Mutating a nanobody against an S24 family peptidase

The target is an S24 family peptidase from Lactococcus lactis subsp. cremoris, or possibly one domain of it: MYWDKQVNYDIGIPIKGDSMEPEFHYGQTALIKYQSSPDYDGQVCAVDNVSMGNAFIKCVTVEEDGLLLQSLNIEEGQNGERKFPDIKLYWDDNPRIIGKVVAAFTPIEIDFLFKNLEL

The starting binder is a nanobody: QVQLQESGGGLVQAGGSLRLSCAASGRTYSIYSMGWFRQAPGTEREFVAAILIPYDSTYYADSVKGRFTISIDKAKNTVYLQMNSLKPEDTAVYYCAARGISDDGSPYEYWGQGTQVTVSS

This is the structural model for those sequences.
Amino acid sequence: MYWDKQVNYDIGIPIKGDSMEPEFHYGQTALIKYQSSPDYDGQVCAVDNVSMGNAFIKCVTVEEDGLLLQSLNIEEGQNGERKFPDIKLYWDDNPRIIGKVVAAFTPIEIDFLFKNLEL
Amino acid sequence: QVQLQESGGGLVQAGGSLRLSCAASGRTYSIYSMGWFRQAPGTEREFVAAILIPYDSTYYADSVKGRFTISIDKAKNTVYLQMNSLKPEDTAVYYCAARGISDDGSPYEYWGQGTQVTVSS
Repeated sequence: MYWDKQVNYDIGIPIKGDSMEPEFHYGQTALIKYQSSPDYDGQVCAVDNVSMGNAFIKCVTVEEDGLLLQSLNIEEGQNGERKFPDIKLYWDDNPRIIGKVVAAFTPIEIDFLFKNLEL
Repeated sequence: QVQLQESGGGLVQAGGSLRLSCAASGRTYSIYSMGWFRQAPGTEREFVAAILIPYDSTYYADSVKGRFTISIDKAKNTVYLQMNSLKPEDTAVYYCAARGISDDGSPYEYWGQGTQVTVSS
């Protein structure tokens, strides 16, 4: 059982979409270890677009002019287009990498979970 | 679930200073970020500043960098906006906003009633 190992993390982020299926599911909480850049291209990280109030959990690649965010879910819509297309955030968009995802779990009680997060 | 109450607005001459406050109440443990937006008549609401509570990280619109400072008193669940070197174009209703965080891009969901800031030339 992988949860009998210590997992170092800083914050939990609720998952409320399916763009990272099949690896991450609606209702899980992703555990994030703070860091300002991925360890490698395509690492699953949390990214915040602070001025818009948008956050993402995606595969993140740092490019010269911004961040490339890619979804694990390759599902296509009615037109054959990707349901979750790649997202490019340019440096002028003020994107912030929150950190890398180190685990995900389904919480028992949301109030219990959030009471353990330091503010 | 979260209620926000702004205070500190008013009339000030150009070059002056004001300090806005925003007190949060309710389920405040769910708040990831608090910030300030503003809206002048006939314009869209625009981002001013935000603080990411877990990191104590601050962000500013280019138009206010170097003049405005956002800070938080976590014990009081109160966010402040210190506005220095005010200009007539800073005239607007200032709204406090708060959000949780999730991967679906949930925007700021809690808003105060607004406080008027008027900068006379």

The site combines strands and loops. The nanobody's CDR3 loop lies against target residues Ile13 to Gly17 and Gly53 to Ile57, also reaching Asp48 and Val50. Its CDR2 loop meets target Tyr34, Val50, Arg96 and Ile98. Numbering is sequential along each chain rather than by an antibody scheme.

The structures here are modeled, so every effect on binding is a prediction, not a measurement. Each step mutates the template, meaning the best design so far.

1. What does P107G do in CDR3? Result: It is predicted to boost binding and becomes the template. Pro107 only grazes target Met52 and Gly53, and glycine adds just a light touch on Asn54. Nearby, binder Tyr108 gains packing on target Met52 and binder Asp103 on target Phe56, though contacts with target Ala55 and Ile98 are lost. Removing proline's rigid ring may let the loop settle more comfortably.

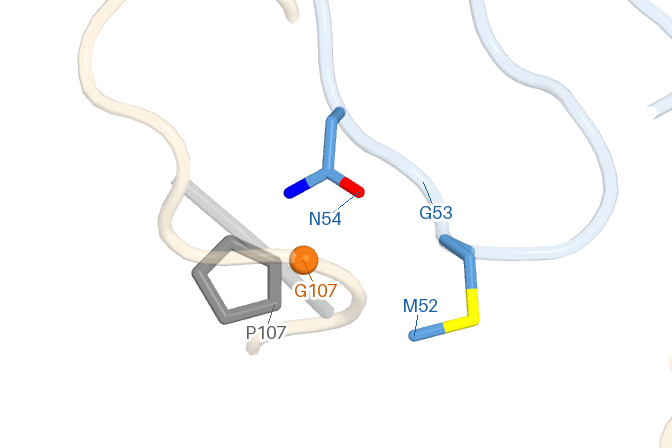
P107G beside target Met52, Gly53 and Asn54, with the old side chain in gray, the new in orange and target residues in blue. The close-ups each come from a single predicted structure, whose polar contacts are dashed; some don't hold up in repeat predictions, and the text doesn't count them.

2. How does Y59D fare in CDR2? Result: It scores below the template. Tyr59 packs against target Val50 and Arg96 and hydrogen-bonds to the arginine. Aspartate keeps Val50 and bonds to target Asn94, but forms no salt bridge with Arg96. Binder Tyr55 also leaves Arg96, and a new backbone bond from binder Thr58 apparently does not compensate.

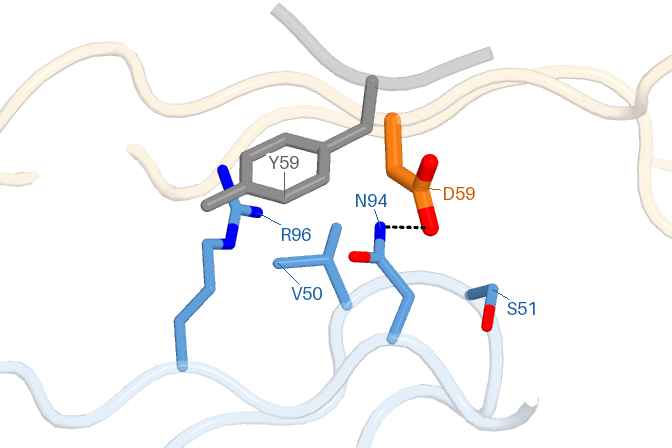
Y59D with target Val50, Ser51, Asn94 and Arg96.

3. What about the pair Y55K+Y59D? Result: It comes out ahead in the prediction, and both mutations are kept. Lys55 retains the tyrosine's contact with target Tyr34 but not Arg96, while Asp59 now forms a salt bridge with Arg96 and still rests on Val50. That arginine also trades a hydrogen bond with binder Ser57 for one with the Thr58 backbone. Since Y59D alone falls behind, its value seems to depend on position 55, perhaps because removing the ring frees Arg96 to pair with aspartate.

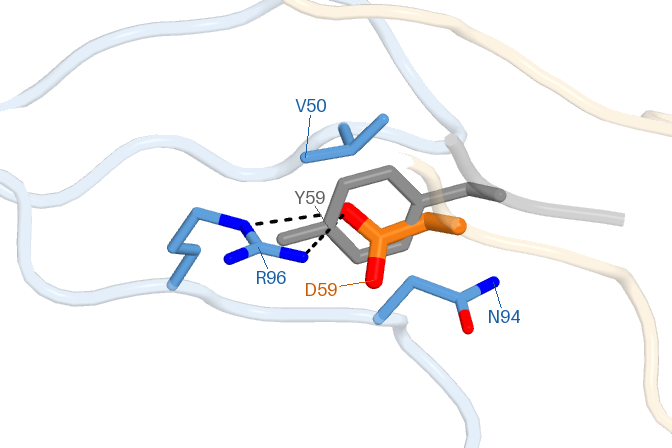
Y59D with target Val50, Asn94 and Arg96.

4. What happens with I101F+D103R in CDR3? Result: The pair scores far below the template. Ile101 sits against target Ile13 and Ala55, while Asp103 pairs its backbone with target Pro14 and nestles against Ile15 and Ile57. The variant cannot be placed reliably on the target. Larger side chains may crowd these strands, but neither mutation can be blamed individually.

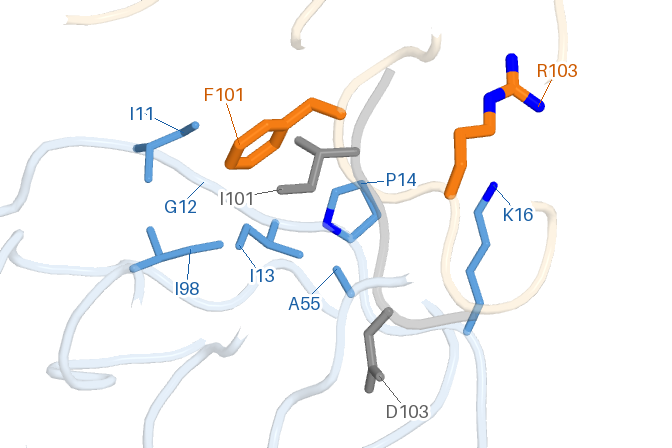
I101F+D103R laid onto the earlier design's pose, near target residues including Ile13, Pro14, Lys16 and Ala55.

5. How does K55F change things? Result: It is predicted to diminish binding. Lys55 touches only target Tyr34, whereas phenylalanine also reaches Arg96 and Ile98. Meanwhile, binder Thr58 loses its bond to Arg96, and binder Phe47 leaves target Val50. This fits the idea that a ring at position 55 disturbs the arrangement around the arginine.

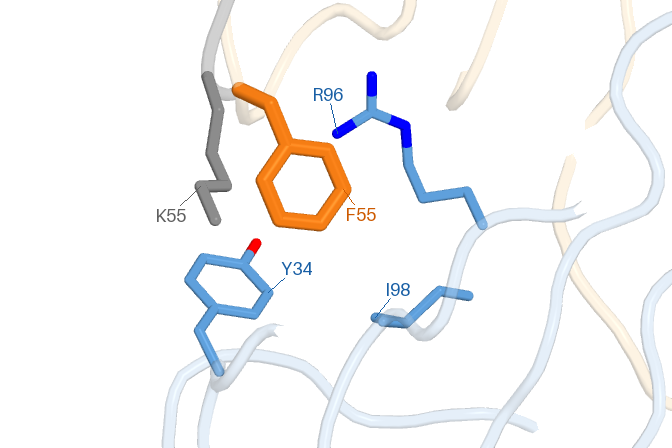
K55F with target Tyr34, Arg96 and Ile98.

6. What is the effect of Y108L? Result: It comes out far behind in the prediction. Tyr108, in CDR3, hydrogen-bonds to the backbone of target Val50 and lies against Met52 and Gly53. With leucine, no dependable binding arrangement emerges. Leucine is hydrophobic but has neither the flat ring nor the hydroxyl, and either could matter.

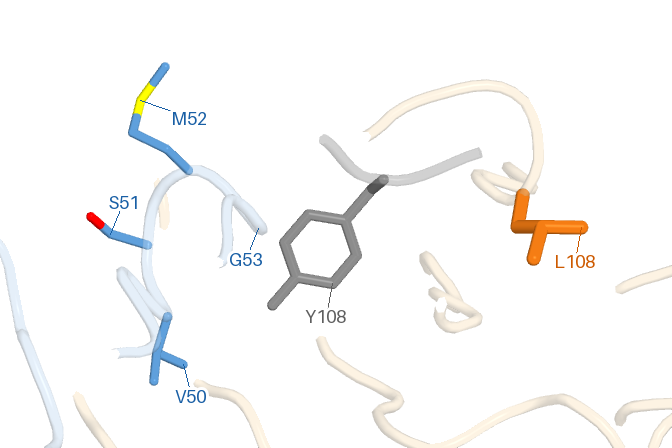
Y108L laid onto the earlier design's pose, beside target Val50, Ser51, Met52 and Gly53.

7. How does Y108P compare with the template? Result: It scores far below, and the nanobody's placement is again uncertain. Proline cannot reproduce tyrosine's side-chain bond to target Val50, and it constrains the backbone. Given the leucine result, losing tyrosine is the simplest shared explanation.

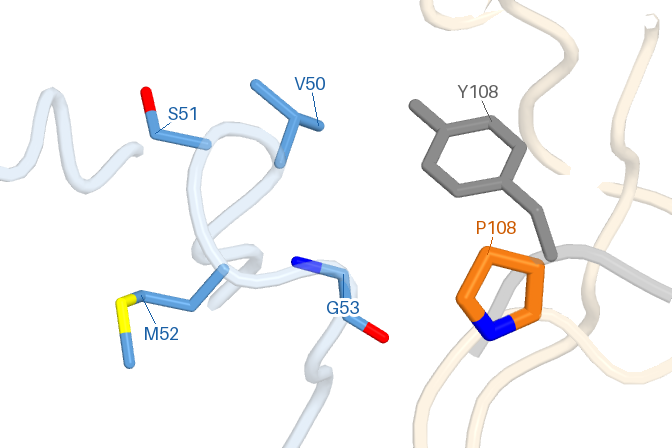
Y108P with target Val50, Ser51, Met52 and Gly53.

8. What does R99L do at the start of CDR3? Result: It is predicted to diminish binding sharply. Arg99 forms a salt bridge with target Asp48 and leans on Gly53. Leucine contacts target Val50, Gly53 and Ala55, but the nanobody shifts and its Asp103 loses the backbone bond to target Pro14. Binder Tyr32 picks up a hydrogen bond to Asp48, which appears a poor substitute for the charge pair.

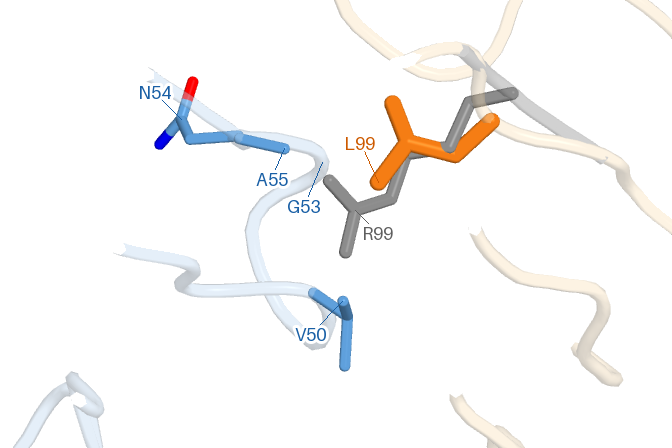
R99L with the old binder laid onto the new pose, near target Val50, Gly53, Asn54 and Ala55.

9. What follows from G105Q? Result: It scores above the template and replaces it. Gly105 only brushes target Asn54 and Ala55, whereas glutamine packs against Ala55 and pairs with it backbone to backbone. Hydrogen bonds also appear from binder Gly107, Asp103 and Ser57 to target Gly53, Gly17 and Arg96, respectively. The added packing and a less flexible backbone may steady the loop.

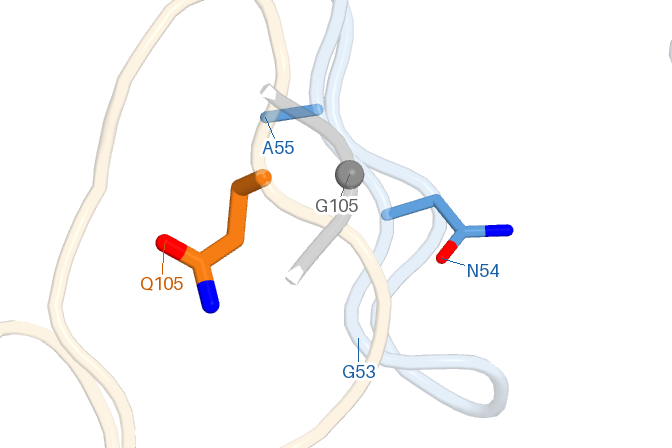
G105Q with target Gly53, Asn54 and Ala55.

10. How does L52M+D103S fare? Result: The pair is predicted to boost binding and is carried forward. At binder position 52, methionine keeps leucine's contact with target Val50 but drops Arg96. Ser103 preserves aspartate's contacts with target Pro14, Ile15, Lys16 and Ile57, and adds a backbone bond with Ile57. Binder Asp104 takes over the bond to target Gly17. A small, neutral residue may fit better beside these isoleucines, although the two mutations' contributions cannot be separated.

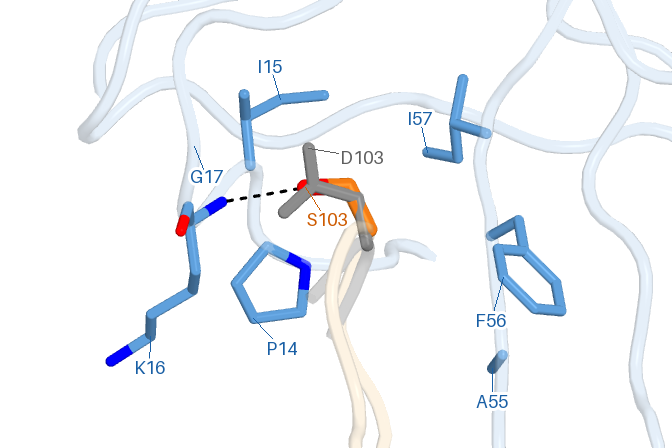
D103S with target Pro14 to Gly17 and Ala55 to Ile57.

11. What happens with R99G+Q105G? Result: The variant comes out far behind in the prediction. Gly99 makes no lasting contact, so the salt bridge to target Asp48 is gone. Gly105 loses the packing on target Ala55 but keeps the backbone bond, which therefore does not require glutamine. Steps 8 and 9 suggest that both mutations cost something, with the arginine probably the greater loss.

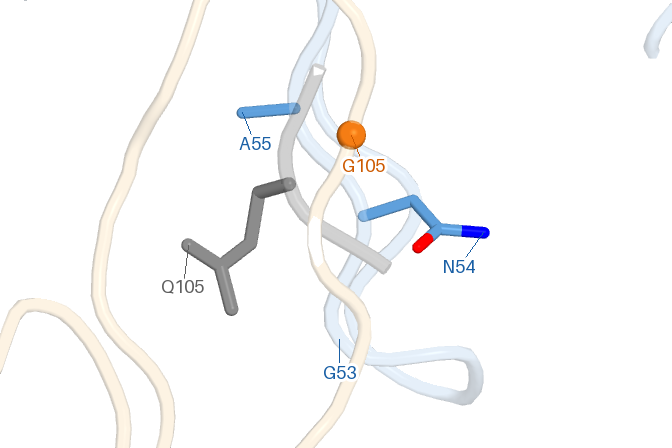
Q105G with target Gly53, Asn54 and Ala55.

12. What does T58N do in CDR2? Result: It scores about level with the template, which keeps threonine. Thr58 bonds to target Arg96 through its backbone, while asparagine has no persistent contact. Binder Asp104 also loses its bond to target Gly17. Neither bond seems decisive here.

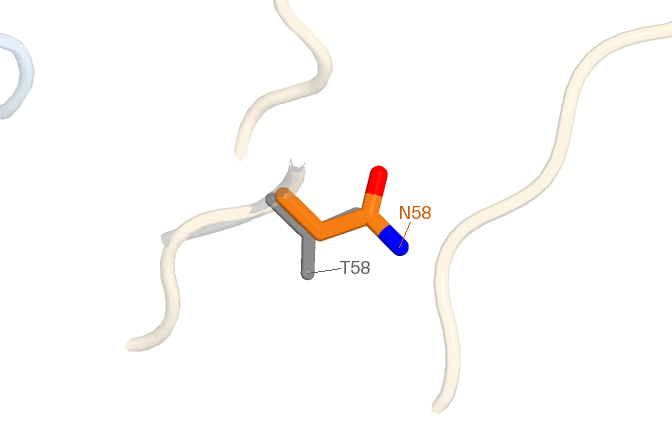
T58N, with no target residue close enough to be drawn.

13. How does Y32K play out in CDR1? Result: It is predicted to diminish binding. In this template, Tyr32 only skims target Asp48 and Ile98. Lysine grazes target Ile11 and makes no salt bridge with Asp48. Binder Met52 moves from target Val50 to Ile98, but the contacts do not clearly explain the decline.

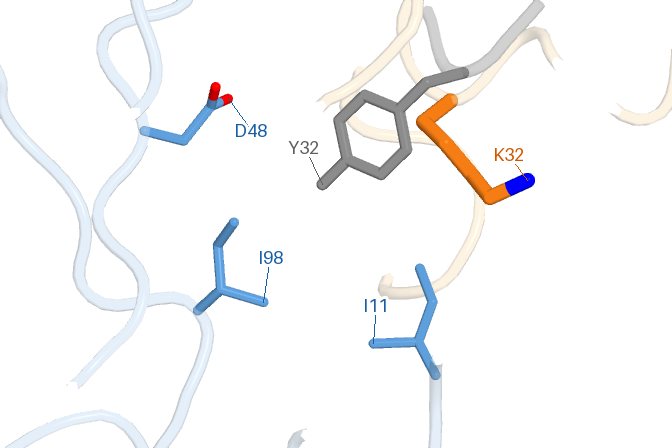
Y32K with target Ile11, Asp48 and Ile98.

14. What is the effect of Q105V+Y108L? Result: The pair scores far below the template. Gln105 holds target Ala55 and Tyr108 holds the target loop from Val50 to Gly53, but the variant has no trustworthy pose to compare. Y108L alone was already very costly on an earlier template, so this says little about valine.

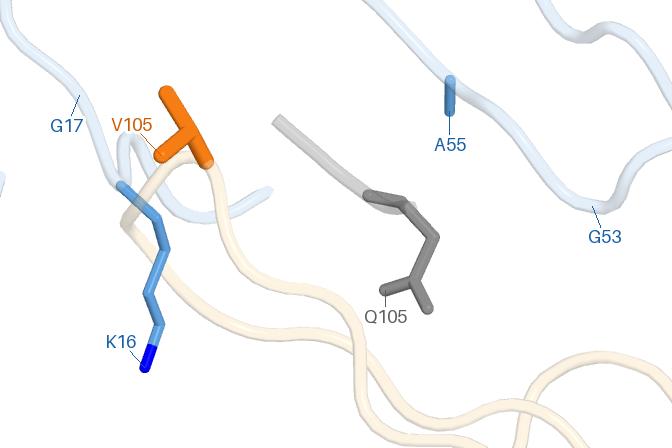
Q105V laid onto the earlier design's pose, near target Lys16, Gly17, Gly53 and Ala55.

15. What about S103Y+S106R? Result: It is predicted to diminish binding greatly. Tyr103 spreads onto target Lys16, Gly17 and Phe56 and bonds to Ser19, but loses serine's hydrogen bonds to the Ile57 and Lys16 backbones. Binder Gln105 also stops packing against target Ala55. Position 106 hardly meets target Gly53 and Asn54 with either side chain. Bulk at 103 is the likelier cause, though Arg106 may contribute.

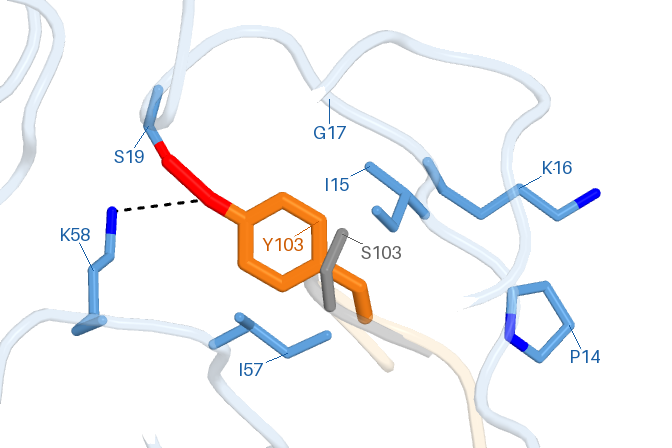
S103Y with target Pro14 to Gly17, Ser19, Ile57 and Lys58.

16. How does M52Y+S103I fare? Result: It comes out far behind in the prediction. Binder Tyr52 keeps target Val50, adds Arg96 and hydrogen-bonds to Asp48. Ile103 packs more widely than serine but lacks the backbone bond with target Ile57, and binder Gln105 loses its hold on target Ala55. Binder Asp62 also ends up near the like-charged target Asp92. Extra packing apparently fails to offset these changes, and either mutation could be responsible.

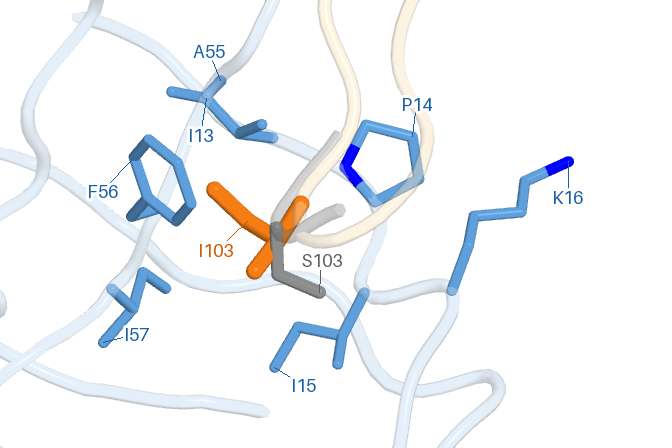
S103I with target Ile13 to Lys16 and Ala55 to Ile57.

17. What does D59G+D104V do? Result: It scores far below the template. Asp59 rests on target Val50, hydrogen-bonds to Asn94 and forms a salt bridge with Arg96, while Asp104 bonds to the backbone of target Gly17. The variant finds no reliable placement. The Gly17 bond disappears at little cost in step 12, which points toward losing Asp59, although valine could also distort CDR3.

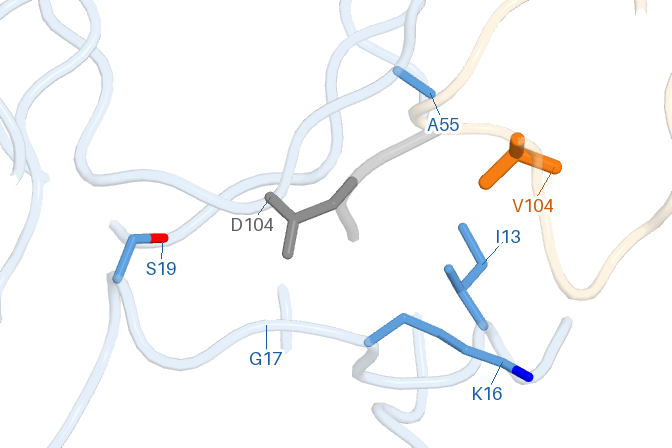
D104V laid onto the earlier design's pose, near target Ile13, Lys16, Gly17, Ser19 and Ala55.

The best design is the template from step 10, carrying L52M+Y55K+Y59D+D103S+G105Q+P107G. It comes out far ahead of the starting nanobody in the prediction, and its interface is modeled with confidence.

Its sequence is: QVQLQESGGGLVQAGGSLRLSCAASGRTYSIYSMGWFRQAPGTEREFVAAIMIPKDSTDYADSVKGRFTISIDKAKNTVYLQMNSLKPEDTAVYYCAARGISSDQSGYEYWGQGTQVTVSS

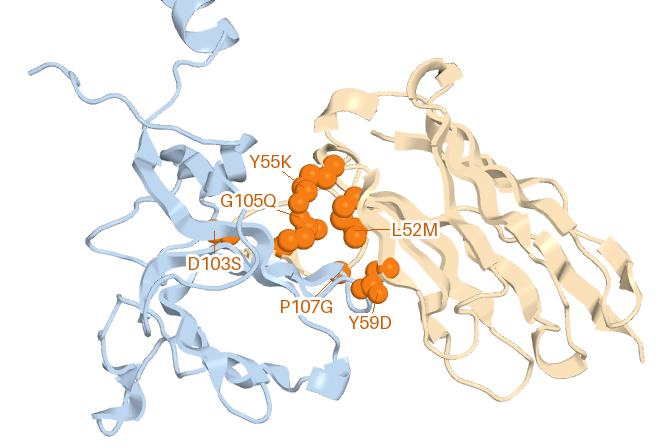
The whole final complex, with the target in pale blue, the binder in pale orange and side chains that differ from the start as orange spheres.

So what does this target want? The predictions favor a CDR3 that lies close enough to pair its backbone with target Pro14, Gly53, Ala55 and Ile57. In the best design, that means hydrophobic Ile101 against target Ile13 and Ala55, small polar Ser103, Gln105 against Ala55 and flexible Gly107. Two binder side chains appear to anchor the loop: positively charged Arg99, paired with target Asp48, and aromatic Tyr108, hydrogen-bonded to the backbone of target Val50.

In CDR2, the predictions favor acidic Asp59 facing target Arg96, in combination with lysine rather than an aromatic residue at 55. Binder Met52 and framework Phe47 give target Val50 hydrophobic cover. Position 58 accepts threonine or asparagine, and CDR1 position 32 prefers tyrosine to lysine. The changes to avoid are removing Arg99 or Tyr108 and, on the less direct evidence of paired mutations, stripping away Asp59 or adding bulk at 101 and 103. At position 103 especially, broader packing seems a poor trade for a close backbone fit.